A phenylalanine sat on a helix of the target, a bacterial protein of the phosphocholine cytidylyltransferase family, with acidic aspartates close by on either side. The site around it took in a valine-rich strand, a loop with a serine and a glycine, and another helix bearing an arginine.

Target sequence: MVKTAVILAAGLGSRLKNRTSQIPKGFITVGGKSLIEQSVSKLLKSGIEKILIGTGHAAEHYDRFARNYSGTVVCVRNEKYAETGSMFTLYNMKDFIDDGFLLLESDLLYDRRGLTILQELTEPDVILASGRTDSNDEVFIEADSNGNLVKMSKNSADLKSIFGELVGITKISYPTFQKMCRFAAKEFSIQPKLDYEYALVGISGSTKILVKKIEDFVWCEIDDETHLQRAEGYIFPKIKEQI

Starting minibinder, 74 residues long: MAELSPEARERVRRLRRLRRENGRSSGSRRARVARGLAIEFIRSSFTAEERAVLREQLGVSSDTELYAYFAAPQ

Backbone model:
């Protein structure tokens, strides 16, 4: 089990501009609580003792939030958030990471079972995948015959097969994190907007990264109004029902 | 003289615990990371006013000295 989590929260909320032009996506509320508050609560209940939040856009909101957790939650700002992607936000935090961790995106509403399953697996490097969501924002995953990561793409035509869809919750060992950072350091000059999932793909030829699919996993990302309506009307009630 | 809120005092207690633990693990990757996290915790989770109260309580004159105090091994 890992005791550290990293939440990547530096992104701009362009498709929800009226809701996020002044606040980060993690402060969107569903069921009366922000996504970040719900995620932190689930992480703490799953054995996490240290939470790092990679911030950027409107970082002061996360700074104020973190004050409520007495040092368990620490924010690290990516000053280059407008010019870089999520892998640079993670890379920017490398000097604060000394062990394996759970890596999470900030715009997720999810069943805590996903954290429990990842924490219970003995594999040190595991990507959580779901079945079909029809969200129109899917990242599709190709896996080999052993269930290990081969490729990811938003375009299913780029893949030989679709094993599942990326949830945005990943268990990463410290050696694998070091490989991601070495790959990214060479890649940033070509792809400054590199996202973390494509750094995982970039090292997958030399590192076995299991894709754990939960066919009926209850989750969503919230990046537009359609996502929010589904989160409020379907996903949140279903998560609350299964508590 | 402004005083720290109960919430801020709890954060200071966390800082003091981190400082004691850093002194026990000198030279290691974990000790270096712990020192860096203490600095980021002060920078990100304390207001300018709270840092000013801490500076006065510790007898230091700048945030740089405040960071050095909490980052120093014991």

The binder's second helix laid V33, L37 and E40 against that phenylalanine, F96, while its first helix brought R11 and R14 to the target's R67, S70 and G71. All structures and effects described here came from computation, with no experimental measurement. Each candidate was made from the best design so far, called the reference, and compared with it.

## Loop position 46

The first candidate changed F to I at position 46, and the predicted effect was negative. Binder F46, in the loop after the second helix, had only grazed target R67, yet with isoleucine the binder could not be placed reliably. So faint a contact did not explain the loss.

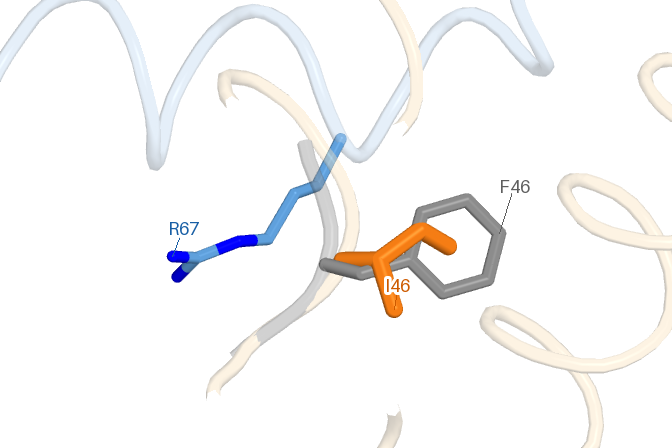
F to I at position 46, overlaid on the earlier pose near target R67, with the old side chain gray, the new one orange and target residues blue. These views use one predicted model apiece and draw its polar contacts as dashes; the text counts only contacts that most of the models share.

## Positions 37 and 46

Combining L to F at position 37 with F to I at position 46 made the modelled interaction weaker. Binder L37 had rested against target K50 and F96, and the candidate had no dependable binding arrangement. A ring may have been too bulky there, but the mutation at 46 had already been unfavorable alone.

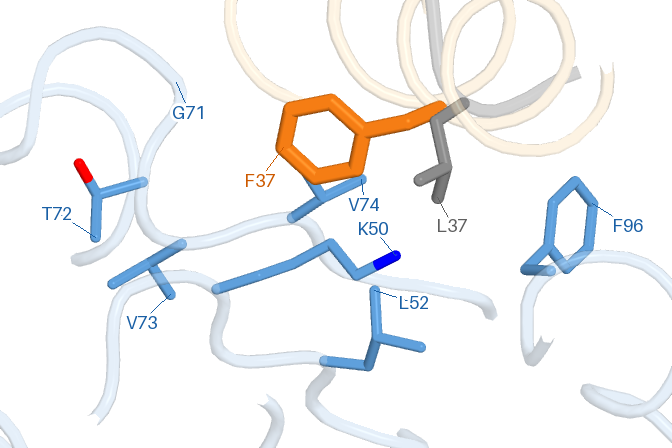
L to F at position 37, overlaid on the earlier pose among target residues including K50, V74 and F96.

## An amide at position 40

With E to Q at position 40, the binder was predicted to bind more tightly. The glutamate had contacted target F96. Glutamine kept that contact, reached V74 and V76 on the target's strand, and hydrogen-bonded to the backbone of C75, while binder S44 gave up its own bond to that backbone.

An amide can donate a hydrogen bond, which a charged carboxylate cannot, and it is less costly to bury beside valines. Both properties probably helped, and this candidate became the reference.

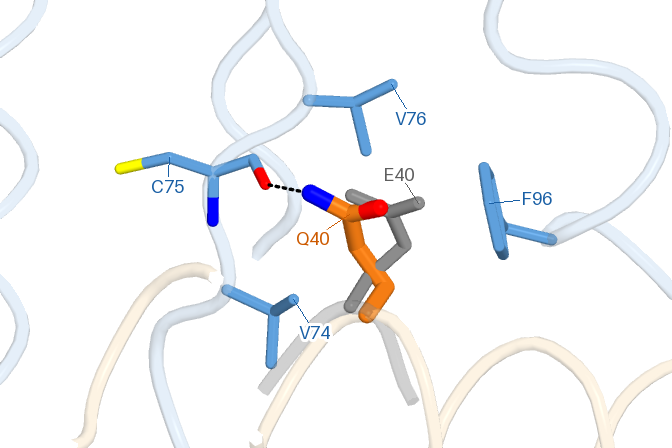
E to Q at position 40, with target V74, C75, V76 and F96.

## Position 42

Shortening I to V at position 42 was computed to be unfavorable. Neither residue made a lasting contact with the target, but binder Q40 lost its packing against target V74 and V76. The isoleucine may have helped position the second helix from within the binder.

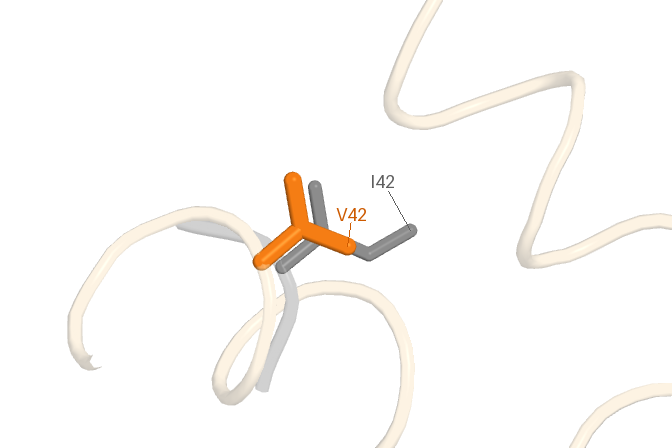
I to V at position 42, with no target residue near enough to draw.

## Position 30

Exchanging R to Y at position 30 left predicted binding about the same. The arginine, salt-bridged to target D98 in the starting design, only brushed it in the reference. Tyrosine lay against D98 more fully without evident benefit, so R30 stayed.

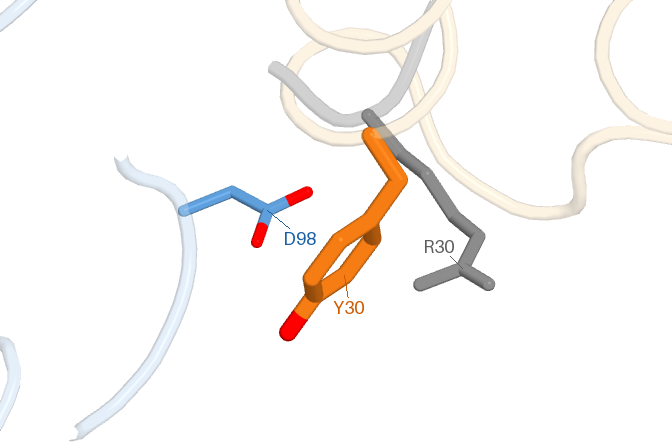
R to Y at position 30, beside target D98.

## A charge at position 40

The mutation Q to R at position 40 had a strongly negative predicted effect. Glutamine had fitted among target V74, V76 and F96 while bonding to the C75 backbone, and arginine yielded no trustworthy complex. Arginine can also donate hydrogen bonds, but it was probably too long and too charged for this spot.

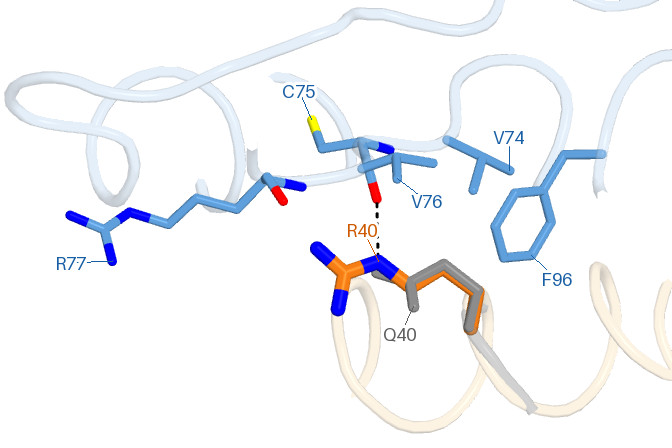
Q to R at position 40, with target V74, C75, V76, R77 and F96.

## A hydrocarbon at position 40

After Q to L at position 40, the modelled interaction got much weaker. The binder's placement became uncertain, even though leucine's chemistry suited the target's valines and F96. Its side chain could not hydrogen-bond to the C75 backbone, which suggested that hydrophobic contact alone was insufficient.

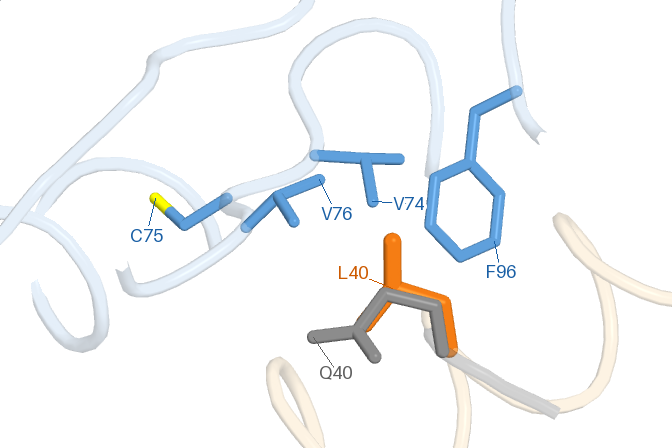
Q to L at position 40, with target V74, C75, V76 and F96.

## A hydroxyl at position 40

A candidate carrying Q to T at position 40 was predicted to bind far more weakly. No reliable arrangement replaced glutamine's contacts. Threonine is neutral and polar, but its short, branched side chain probably could not reach the target's strand. Of the residues tried here, only glutamine combined reach, neutrality and a hydrogen bond donor.

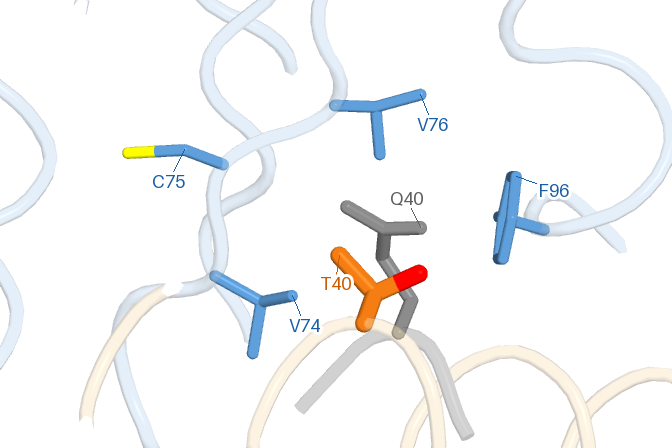
Q to T at position 40, with target V74, C75, V76 and F96.

## Position 41

Changing F to R at position 41 was computed to be highly unfavorable. The binder's ring had leaned on target G71 and V74, and with arginine the complex could not be modelled with confidence. A glycine and a valine presumably offered little to compensate a partly buried charge.

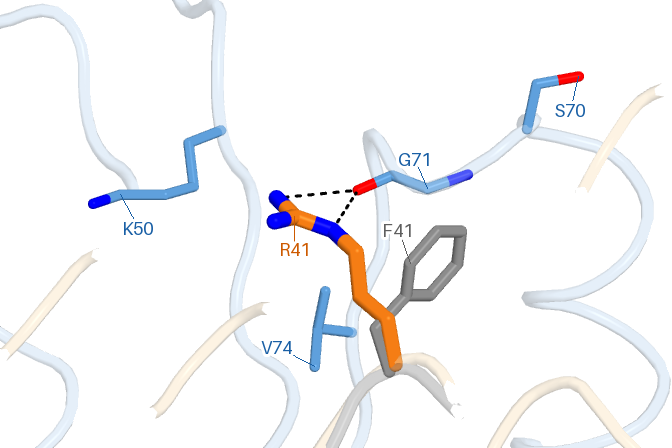
F to R at position 41, with target K50, S70, G71 and V74.

## Positions 44 and 60

For S to T at position 44 together with V to L at position 60, the predicted effect was negative. Binder S44 had skimmed target D63, R67, V74 and C75, while V60, in a loop, had no persistent target contact. The candidate's position on the target was unresolved, and neither mutation could be singled out.

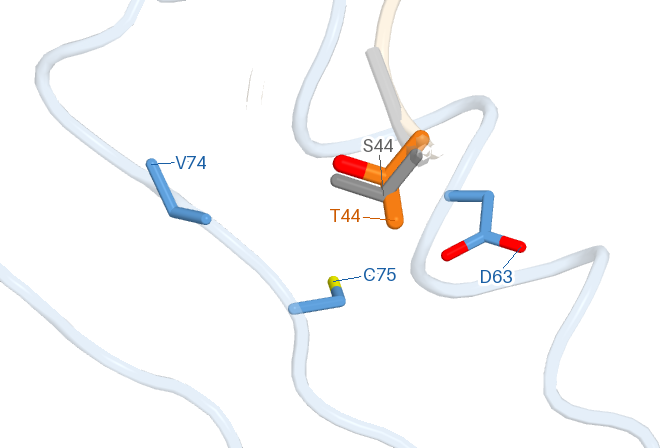
S to T at position 44, with target D63, V74 and C75.

## Positions 10 and 41

Pairing E to A at position 10 with F to L at position 41 made the modelled interaction much stronger. On the first helix, alanine settled against target S70, which glutamate had scarcely reached. Leucine kept the contact with target G71, though in this model it lacked the ring's contact with V74.

Smaller side chains may have let both helices sit more comfortably against the target's loop, but neither mutation was tested alone. Both went into the new reference.

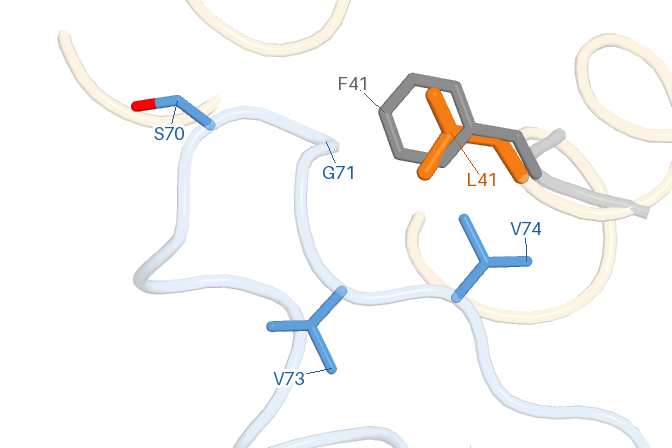
F to L at position 41, with target S70, G71, V73 and V74.

## Position 36

The predicted effect of G to K at position 36 was positive. Glycine had hardly met target F96, whereas lysine lay along D95 and F96 and formed a salt bridge with D95. Binder L37 also gained contact with target V74.

Lysine seemed well matched to this edge of the site, offering a hydrocarbon stem to the ring and a positive tip to the acid. It also favors a helix more than glycine does. This candidate became the reference.

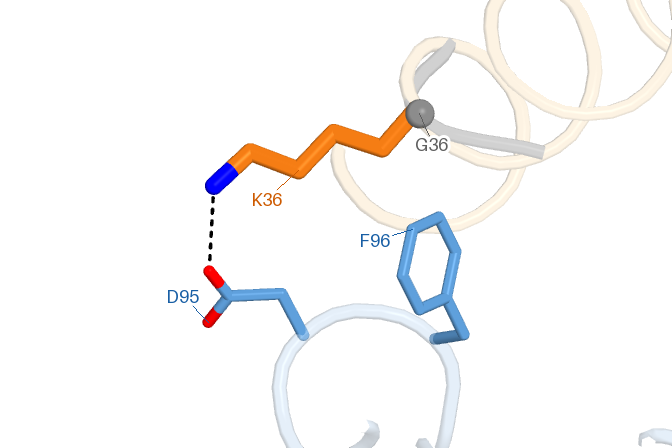
G to K at position 36, with target D95 and F96.

## Positions 44 and 45

Together, S to T at position 44 and S to G at position 45 were computed to be roughly neutral. A backbone hydrogen bond to target R67 passed from binder position 45 to 44, leaving the glycine in only marginal contact with R67. The exchange may have evened out, and the reference kept both serines.

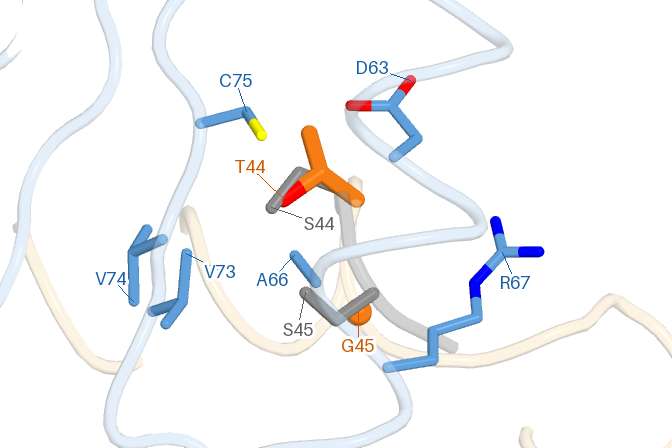
S to T at position 44 and S to G at position 45, with target residues including D63, R67 and C75.

## Positions 36 and 37

With K to R at position 36 and L to R at position 37, the binder was predicted to bind much more weakly. No dependable complex emerged to replace the lysine's bridge to target D95 or the leucine's contacts with K50, V74 and F96. Putting a positive charge in a hydrophobic spot beside target K50 was a plausible cause, although the mutations were not separated.

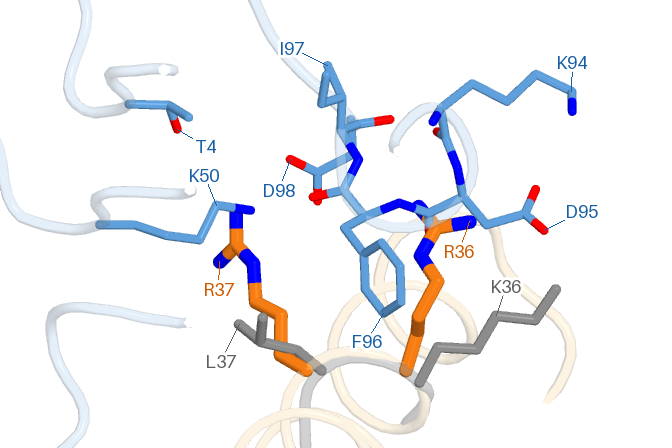
K to R at position 36 and L to R at position 37, overlaid on the earlier pose near target residues including K50, D95 and F96.

## Position 71

Trimming A to G at position 71 made no appreciable difference to the modelled interaction. This position, on the binder's fourth helix, had no consistent contact with the target in either form. The alanine was retained.

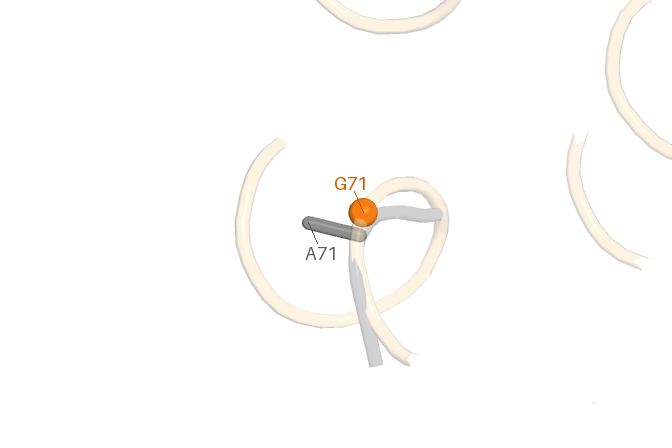
A to G at position 71, with no target residue near enough to draw.

## Position 33

Enlarging V to F at position 33 was computed to be unfavorable. Valine had sat against target F96 and D98, and phenylalanine extended this to D95 and I97. The added contacts did not account for the result, though the ring may have crowded the site.

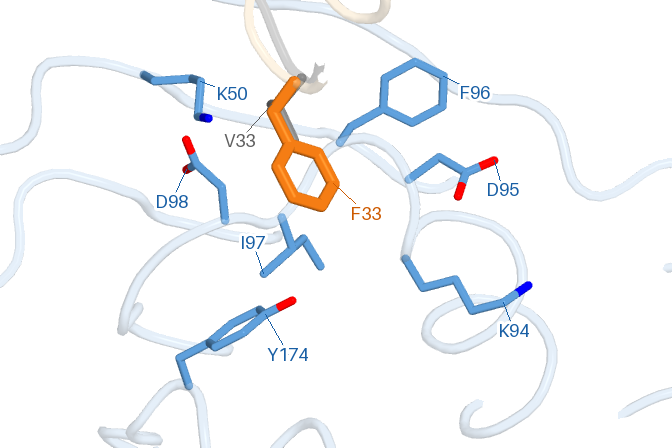
V to F at position 33, with target residues including D95, F96, I97 and D98.

## What the predictions favored

The best design carried E to A at position 10, G to K at position 36, E to Q at position 40 and F to L at position 41. It was predicted to bind far more tightly than the start, with a confidently modelled interface.

Final sequence: MAELSPEARARVRRLRRLRRENGRSSGSRRARVARKLAIQLIRSSFTAEERAVLREQLGVSSDTELYAYFAAPQ

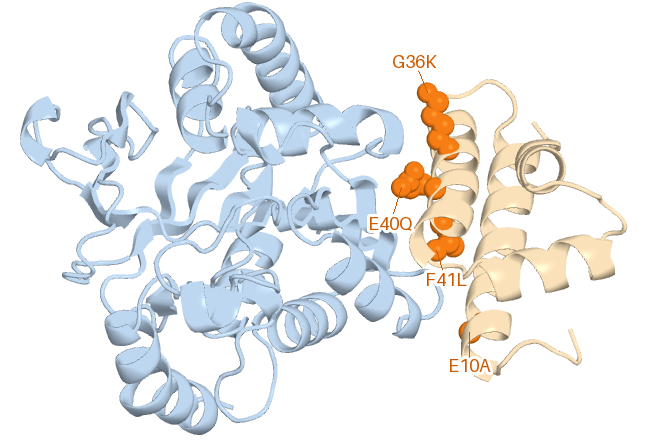
The final complex, with the target pale blue, the binder pale orange and side chains that differ from the start as orange spheres.

The binder's second helix carried most of the interface. The predictions favored glutamine at 40 to bond with the target's C75 backbone, moderately sized hydrophobic residues at 33 and 37 around F96, and lysine at 36 beside D95. They also favored alanine at 10 and leucine at 41, as a pair, against target S70 and G71. Binder R11, R14 and S45 added hydrogen bonds and R29 met target D98 and Y174, though those arginines were never varied.

The predictions argued against replacing Q40 with a charged, short or purely hydrophobic residue, and against arginine at 41 or at 36 and 37 together. They also disfavored a bulky ring at 33 and the smaller side chains tried at 42 and 46, even though those last positions had little or no contact with the target.